# Side-chain swaps in a minibinder against NodS

The starting design was a 70-residue minibinder made of two helices joined by a short loop. It had no reliably modelled position on its target, Nodulation protein S (NodS) from a Marinimicrobia bacterium.

Target sequence: MNINIKTFDEWAQDGRDEKMASNHSKSVKRILAIINQKTNKFKTPFSFLDLGCGNGWVIREITKKSKCEYALGIDGSSNMINNAKKNKIGVFKKIDLENYKFDRKFDIIFSMETFYYLKNIDKLFKKIVKDGLNNNGILIIGIDHYKENTPSLNWGSDYNLDISTLSTHKWKEKFLLHGFKNVEHEYYGAKEDWKGTLIIMGQR

Starting binder: MTEKQREELALLASYIGIADGRQDWLRQQFMALAGGDPSKAEREAVRQEFQEALALKRQAEAMYEAVLRS

Here is the predicted structure of the unmutated complex.
Amino acid sequence: MNINIKTFDEWAQDGRDEKMASNHSKSVKRILAIINQKTNKFKTPFSFLDLGCGNGWVIREITKKSKCEYALGIDGSSNMINNAKKNKIGVFKKIDLENYKFDRKFDIIFSMETFYYLKNIDKLFKKIVKDGLNNNGILIIGIDHYKENTPSLNWGSDYNLDISTLSTHKWKEKFLLHGFKNVEHEYYGAKEDWKGTLIIMGQR
Amino acid sequence: MTEKQREELALLASYIGIADGRQDWLRQQFMALAGGDPSKAEREAVRQEFQEALALKRQAEAMYEAVLRS
């Protein structure tokens, strides 16, 4: 057998020494600042959902806010949800986002680095508008993979990922098509050929 | 199928699983970088490690299929 056994042994050992990824993303901090600066959502009692919450660090930050009544993180990965629960702060559920059925409504639905993984983007937008958001609730998403961010265009092939490559315009159209109002976008963290995180916010 | 062939298939299946775990871990590291302000060098390093894991997985899969056909 002509295969590098040493490399596989090293990877097996590293996998058992599981490390918690730090998601102290500047883009996520900018998204939270947008909510605080451009809405009253953090100034009144609110509920919050993180779609694709990873290790749960955003939910842990949100639960510290005095007006937070409920914060839920959901992710399809068992490993991520198990890591999120280790800190014993916040509510987390392992849920396939494509098949999520809302059992309550939220004032804020947040997602970072998740929407371009969806197989049926329109299906989730419909559920969010119909079943997921209170009146005047907001959806705000951040994505790094989109047509105008040229360093991201090879991620599908580079990482063997099944992801959607939409333009900024087409992402905004998804919000408008599904009835969101006051749809705004910005780019955060542009540097060299990196155009930044595309941040899009819409109101039910 | 011989006992030796069965042992080879089990070992190769183990290697495929290990490479899958490595790719999943590297995707998580990539997503952590993508939300930040990393240099091109940091992103390229993670990309190269991911490509190594993918190449080794494909090698193990090809060897697995070869044992099945033998």
């Amino acid at each position: 057998m002509n295969i590098n056994i040493k490399t596989f042994d090293e990877w097996a050992q590293d996998g058992r020494d599981e490390k918690m990824a730090s998601n102290h993303s500047k883009s996520v901090k900018r998204i939270l600042a947008i909510i605080n600066q451009k809405t009253n959502k953090f100034k009144t009692p609110f509920s919050f959902l993180d779609l694709g919450c990873g290790n749960g660090w955003v939910i842990r930050e949100i639960t510290k806010k005095s007006k937070c009544e409920y914060a839920l993180g959901i992710d399809g990965s068992s490993n991520m949800i198990n890591n999120a629960k280790k800190n014993k702060i916040g509510v987390f559920k392992k849920i396939d986002l494509e098949n999520y059925k809302f059992d309550r409504k939220f004032d804020i639905i947040f997602s970072m680095e998740t929407f371009y993984y969806l197989k049926n983007i329109d299906k989730l937008f419909k559920k969010i508008v119909k079943d997921g958001l209170n009146n005047n609730g907001i959806l705000i998403i951040g994505i790094d993979h989109y047509k105008e961010n040229t360093p991201s265009l090879n991620w599908g092939s580079d990482y063997n990922l099944d992801i959607s490559t939409l333009s900024t315009h087409k992402w905004k159209e998804k919000f408008l098509l599904h009835g969101f109002k006051n749809v705004e976008h910005e780019y955060y963290g542009a540097k060299e050929d990196w155009k930044g995180t595309l941040i899009i916010m819409g109101q039910r | 199928m011989t006992e030796k062939q069965r042992e080879e298939l089990a070992l190769l299946a183990s290697y495929i699983g290990i490479a899958d775990g490595r790719q999943d871990w590297l995707r998580q590291q990539f997503m952590a970088l993508a939300g930040g302000d990393p240099s091109k060098a940091e992103r390229e390093a993670v990309r190269q490690e991911f490509q190594e894991a993918l190449a080794l997985k494909r090698q193990a899969e090809a060897m697995y299929e070869a044992v099945l056909r033998s």

All structures and binding outcomes described here were computed, not measured. Each mutant was built on the working design, the best one up to that point, and compared with it.

## L12E

The first swap put glutamate in place of Leu12 in the binder's first helix. With no settled pose, the leucine had no assignable partners. Predicted affinity was essentially unchanged, and the swap was left behind. The mutant's placement was just as uncertain.

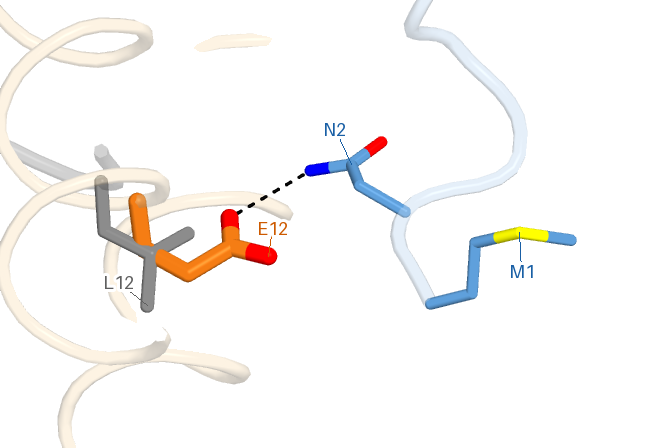
L12E near target Met1 and Asn2, with the old side chain in gray, the new one in orange and target residues in blue. Only one of the repeated predictions is pictured each time, with dashes for its possible hydrogen bonds; some don't hold up in repeat predictions, and the text doesn't count them.

## A53R

Ala53, in the second helix and also without known partners, became arginine. This mutant was a poorer predicted binder and was dropped. It found no dependable pose, leaving no contacts to explain the decline.

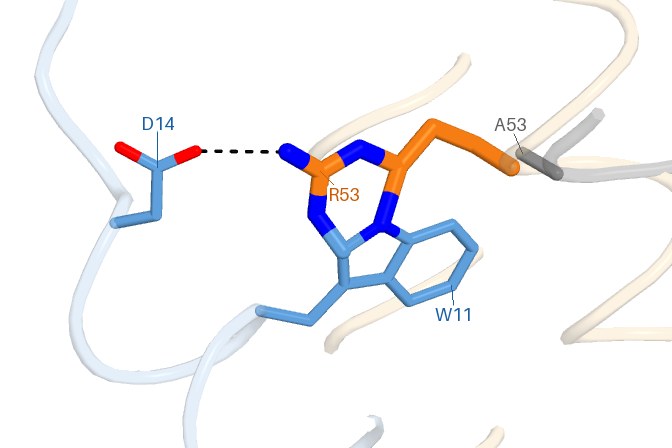
A53R with target Trp11 and Asp14.

## M31D and R43I

Met31 in the first helix became aspartate, and Arg43 in the second became isoleucine; neither had defined contacts. Predicted binding was weaker, so the starting design stayed. The complex remained unsettled, and the two effects could not be separated.

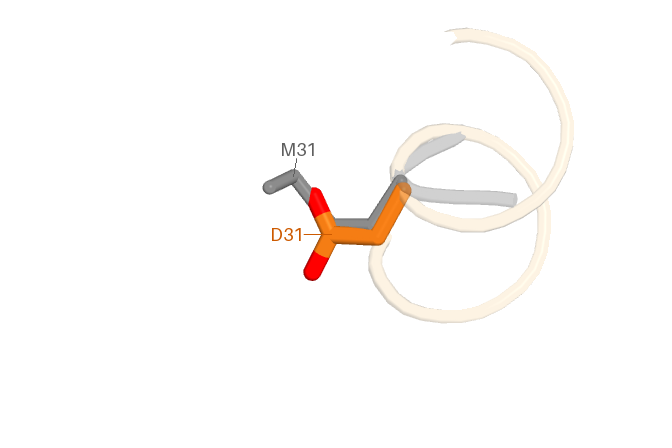
M31D, with the old binder laid onto the new pose and no target residue close enough to draw.

## D37H and F50Y

Loop residue Asp37 was swapped for histidine and second-helix Phe50 for tyrosine, again with no established contacts to lose. The predicted effect was neutral, and neither swap was kept. The binder still lacked a convincing seat on the target.

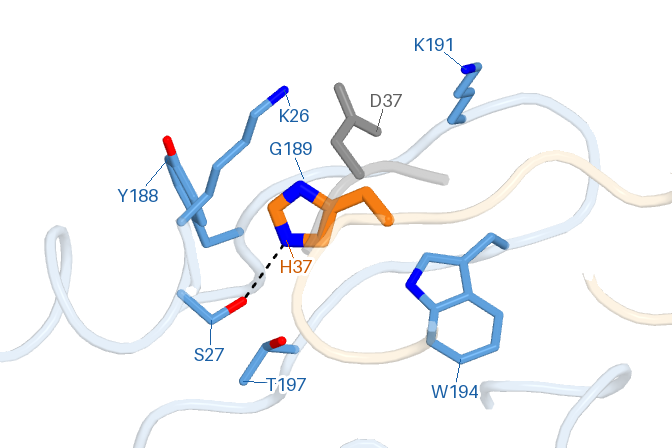
D37H among target Lys26, Ser27, Tyr188, Gly189, Lys191, Trp194 and Thr197.

## F30L and S39T

Phe30 in the first helix became leucine, and Ser39 in the loop became threonine. Neither original residue could be placed against the target. Predicted affinity increased, and this mutant became the working design.

A credible pose now appeared. Leu30 lay against target Trp155 and Tyr159, while Thr39 grazed target Lys191. A flexible aliphatic side chain may have fitted those aromatic rings more easily than phenylalanine, but the gain belonged to the pair of swaps.

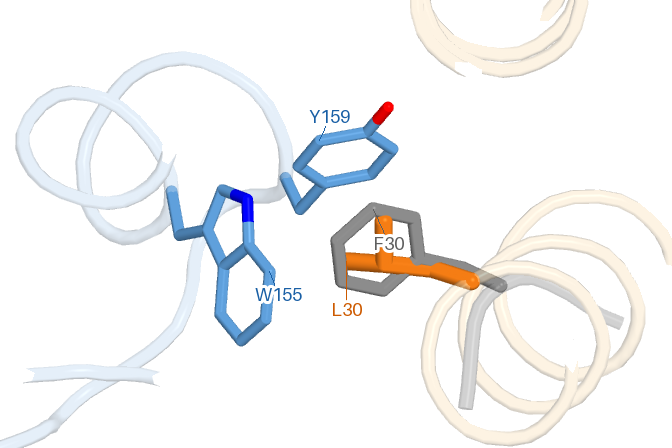
F30L beside target Trp155 and Tyr159.

## L33F and F50V

Leu33, a first-helix residue with no consistent target contact, became phenylalanine. Phe50, which rested on target Asp158 and Tyr159, became valine. The combination was computed to be unfavorable and was discarded.

The pose became uncertain again. Valine may have been too short to cover Tyr159, though added bulk at position 33 could also have disturbed the binder.

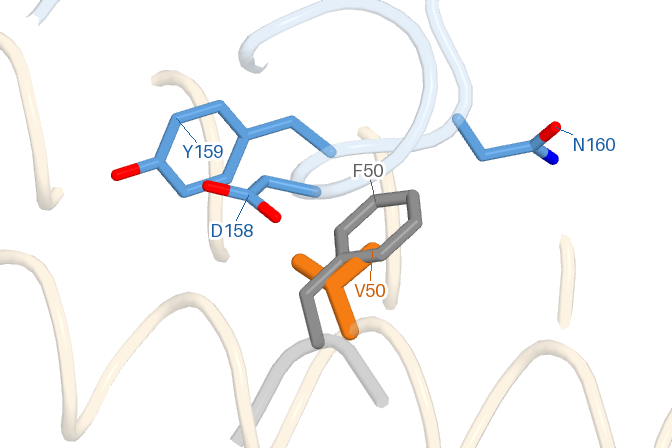
F50V with target Asp158, Tyr159 and Asn160.

## G36S

Gly36, in the loop, brushed target Lys26 and was changed to serine. Predicted binding was stronger, and Ser36 joined Leu30 and Thr39 in the working design.

The serine made only glancing contact with target Ser25 and Lys26, too little to account for the gain. It may have limited the loop's flexibility while remaining small enough to fit.

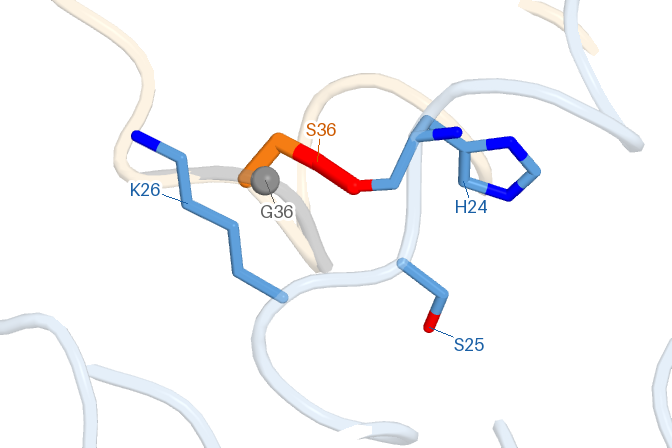
G36S next to target His24, Ser25 and Lys26.

## L11R

Arginine replaced Leu11, a first-helix residue with no persistent partner on the target. Predicted affinity decreased, and the leucine was retained. Arg11 just reached target Ile5. A charged group may have been a poor match for that nonpolar neighbor, although so light a contact was thin evidence.

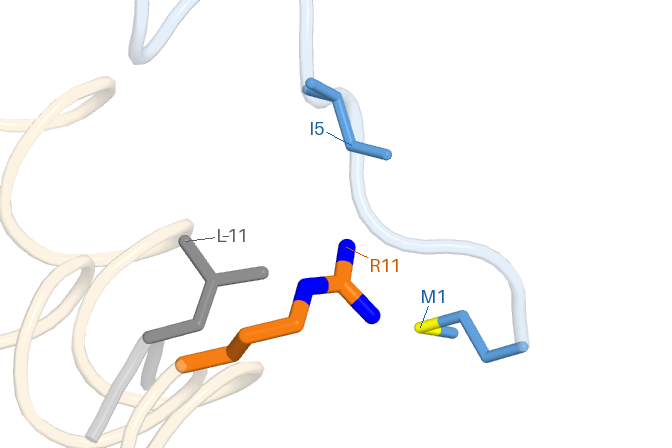
L11R near target Met1 and Ile5.

## Q59E

Gln59, in the second helix, lightly touched target Asn2 and Ile3 and was swapped for glutamate. Predicted binding hardly moved, so the working design stood.

Glu59 kept the same faint contacts, suggesting that this edge of the interface tolerated a similarly shaped side chain with a charge. Elsewhere, binder Trp25 gained a hydrogen bond to target Glu18, with no evident net benefit.

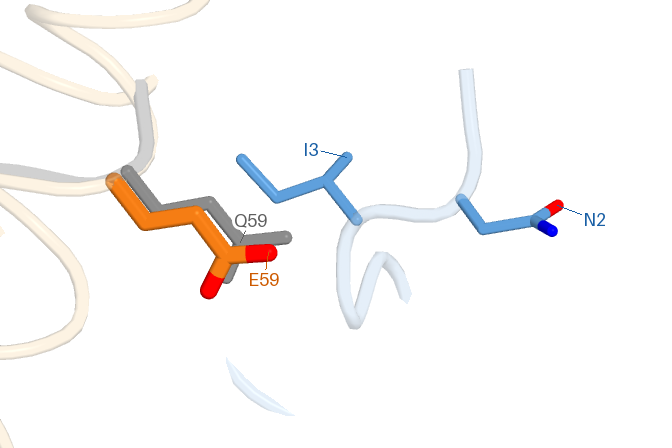
Q59E beside target Asn2 and Ile3.

## S36P

Ser36, which skimmed target Ser25 and Lys26, became proline. The predicted effect was strongly negative, and serine stayed.

The mutant had no trustworthy pose. Proline restricts the backbone and removes its amide hydrogen, so it may have forbidden a loop shape that both glycine and serine allowed. Stiffness alone was evidently not enough.

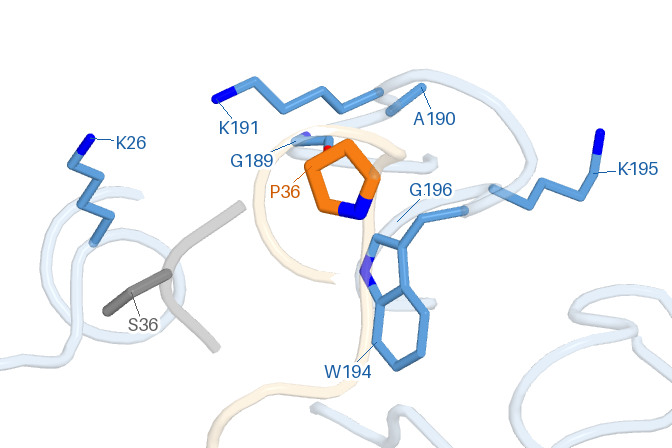
S36P laid onto the earlier design's pose, with target Lys26, Gly189, Ala190, Lys191, Trp194, Lys195 and Gly196.

## Y15L and R27Q

Two first-helix residues changed, Tyr15 to leucine and Arg27 to glutamine. Tyr15 had packed against target Ile3, Ile5 and Phe8. Arg27 had hydrogen-bonded to the backbone of target Tyr159 and lain along Leu161. This was a much poorer predicted binder and was set aside.

The defined pose vanished. Leucine offered less surface to the hydrophobic patch, and glutamine had less reach than arginine, so two separate anchors may have loosened at once.

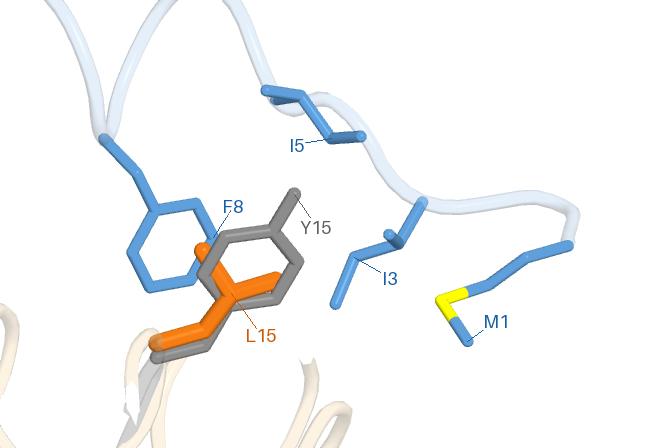
Y15L with target Met1, Ile3, Ile5 and Phe8.

## A34E

Ala34, near the end of the first helix, nestled against target Asp144, Trp155 and Trp194. It was replaced by glutamate. Predicted affinity decreased sharply, and the swap was rejected.

The binder could no longer be placed with confidence. A space suited to a methyl group probably could not hold glutamate, and the nearby target acids Asp144 and Glu113 would be expected to repel it.

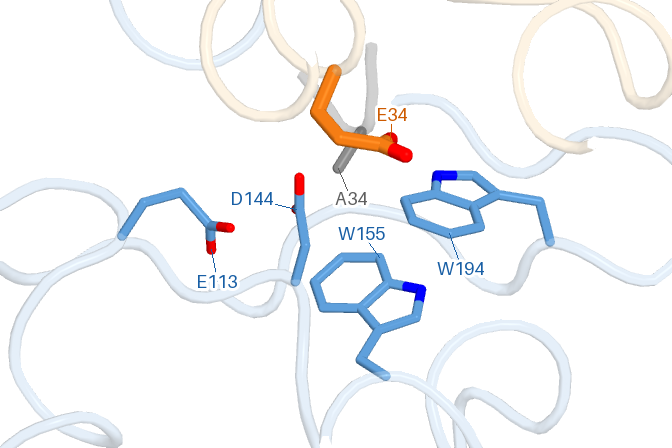
A34E among target Glu113, Asp144, Trp155 and Trp194.

## W25R and A34T

Here Ala34, against the same aspartate and tryptophans, became threonine. First-helix Trp25, which had no stable target contact, became arginine. The pair was computed to be highly unfavorable and was not carried forward.

Again no reliable pose remained. Threonine is uncharged but branched, so crowding at position 34 would fit both this result and the glutamate one. W25R may also have contributed.

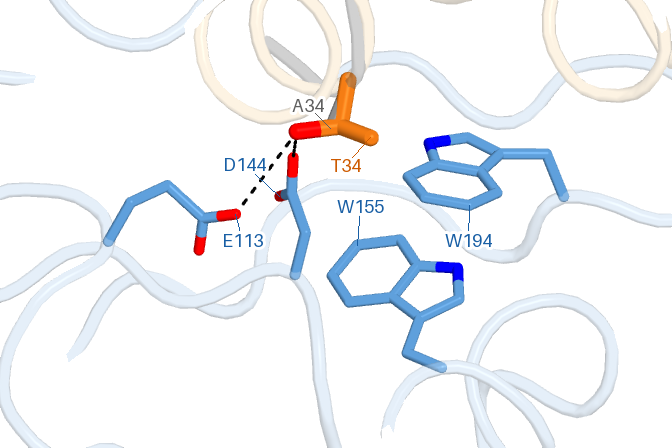
A34T among target Glu113, Asp144, Trp155 and Trp194.

## D37S

Loop residue Asp37 formed a salt bridge with target Lys26 and packed against Gly189. It was swapped for serine. Predicted binding was far stronger, and the mutant became the working design.

The salt bridge was gone, but Ser37 stayed against target Gly189 and hydrogen-bonded to its backbone, while its own backbone bonded to target Lys191. Binder Ser36 gained a hydrogen bond to the backbone of target Lys26, and binder Gln59 settled onto target Ile3. The small, neutral hydroxyl probably let the loop seat more closely, which seemed to outweigh the lost charge pair. Histidine had brought no such gain here, but it was tested with another swap in a binder that had no settled pose.

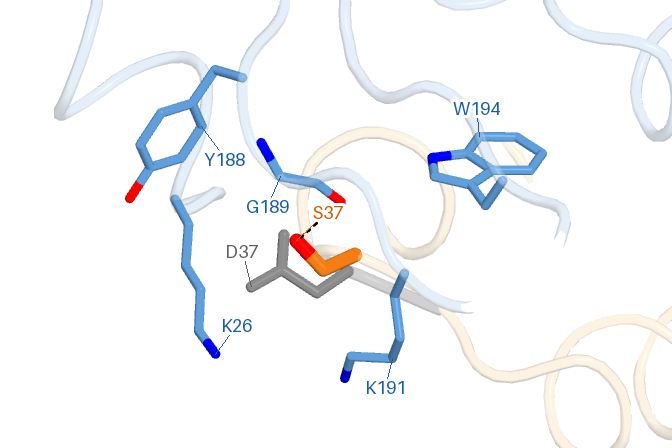
D37S with target Lys26, Tyr188, Gly189, Lys191 and Trp194.

## Y15L and L30F

Tyr15, on target Ile3, Ile5 and Phe8, became leucine, while Leu30, on target Trp155 and Tyr159, reverted to phenylalanine. The predicted effect was negative, and the working design was unchanged.

The pose held, and both new residues kept the same partners. Binder Ala32 gained contact with target Asn23, while binder Arg47 lost its packing on target Tyr159. The phenyl ring may have shifted the fit around Tyr159, or Leu15 may have covered its patch less well; neither swap was tested alone.

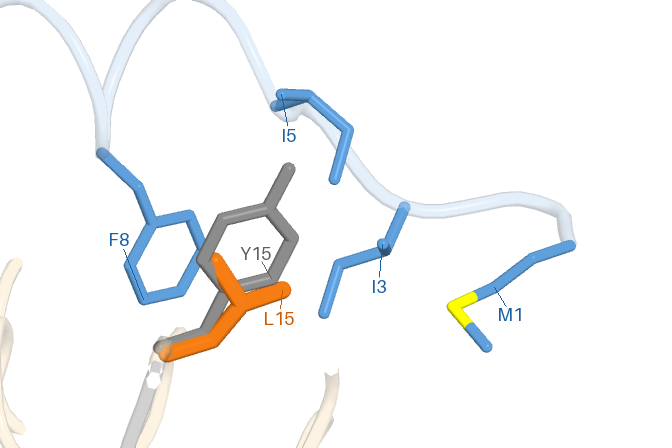
Y15L against target Met1, Ile3, Ile5 and Phe8.

## The final design

The best design overall was the D37S mutant, carrying F30L, G36S, D37S and S39T. It was a far better predicted binder than the start and had a confidently modelled interface.

Final binder: MTEKQREELALLASYIGIADGRQDWLRQQLMALAGSSPTKAEREAVRQEFQEALALKRQAEAMYEAVLRS

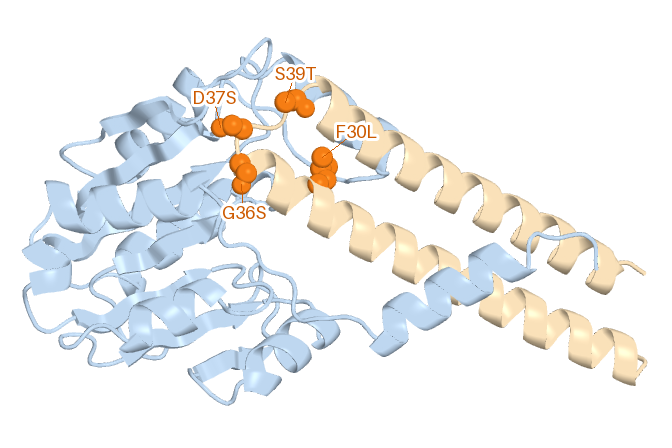
The final complex, with the target in pale blue, the binder in pale orange and the side chains that differ from the start as orange spheres.

## What the predictions favor against NodS

The predictions favored close nonpolar packing on the target's Trp155, Tyr159 and Trp194. Binder Leu30 and Met31 met Trp155, Phe50 met Tyr159, and Ala34 fitted against both tryptophans. Position 34 appeared to need a very small side chain, while leucine at 30 and an aromatic ring at 50 were supported only by paired swaps. Long basic residues bordered this region: binder Arg27 bonded to the backbone of target Tyr159, and Arg43 paired with target Asp193.

A second hydrophobic surface lay at the target's N terminus. Binder Tyr15 covered Ile3, Ile5 and Phe8, while Ile18, Ala53 and Leu56 gathered around target Trp11.

In the binder's loop, the predictions favored serines at 36 and 37, small polar residues able to hydrogen-bond to the target backbone at Lys26 and Gly189. They argued against proline at 36, aspartate at 37 despite its salt bridge, added bulk or negative charge at 34, and arginine at 11 or 53. Less certainly, they discouraged shortening Tyr15, Arg27 or Phe50.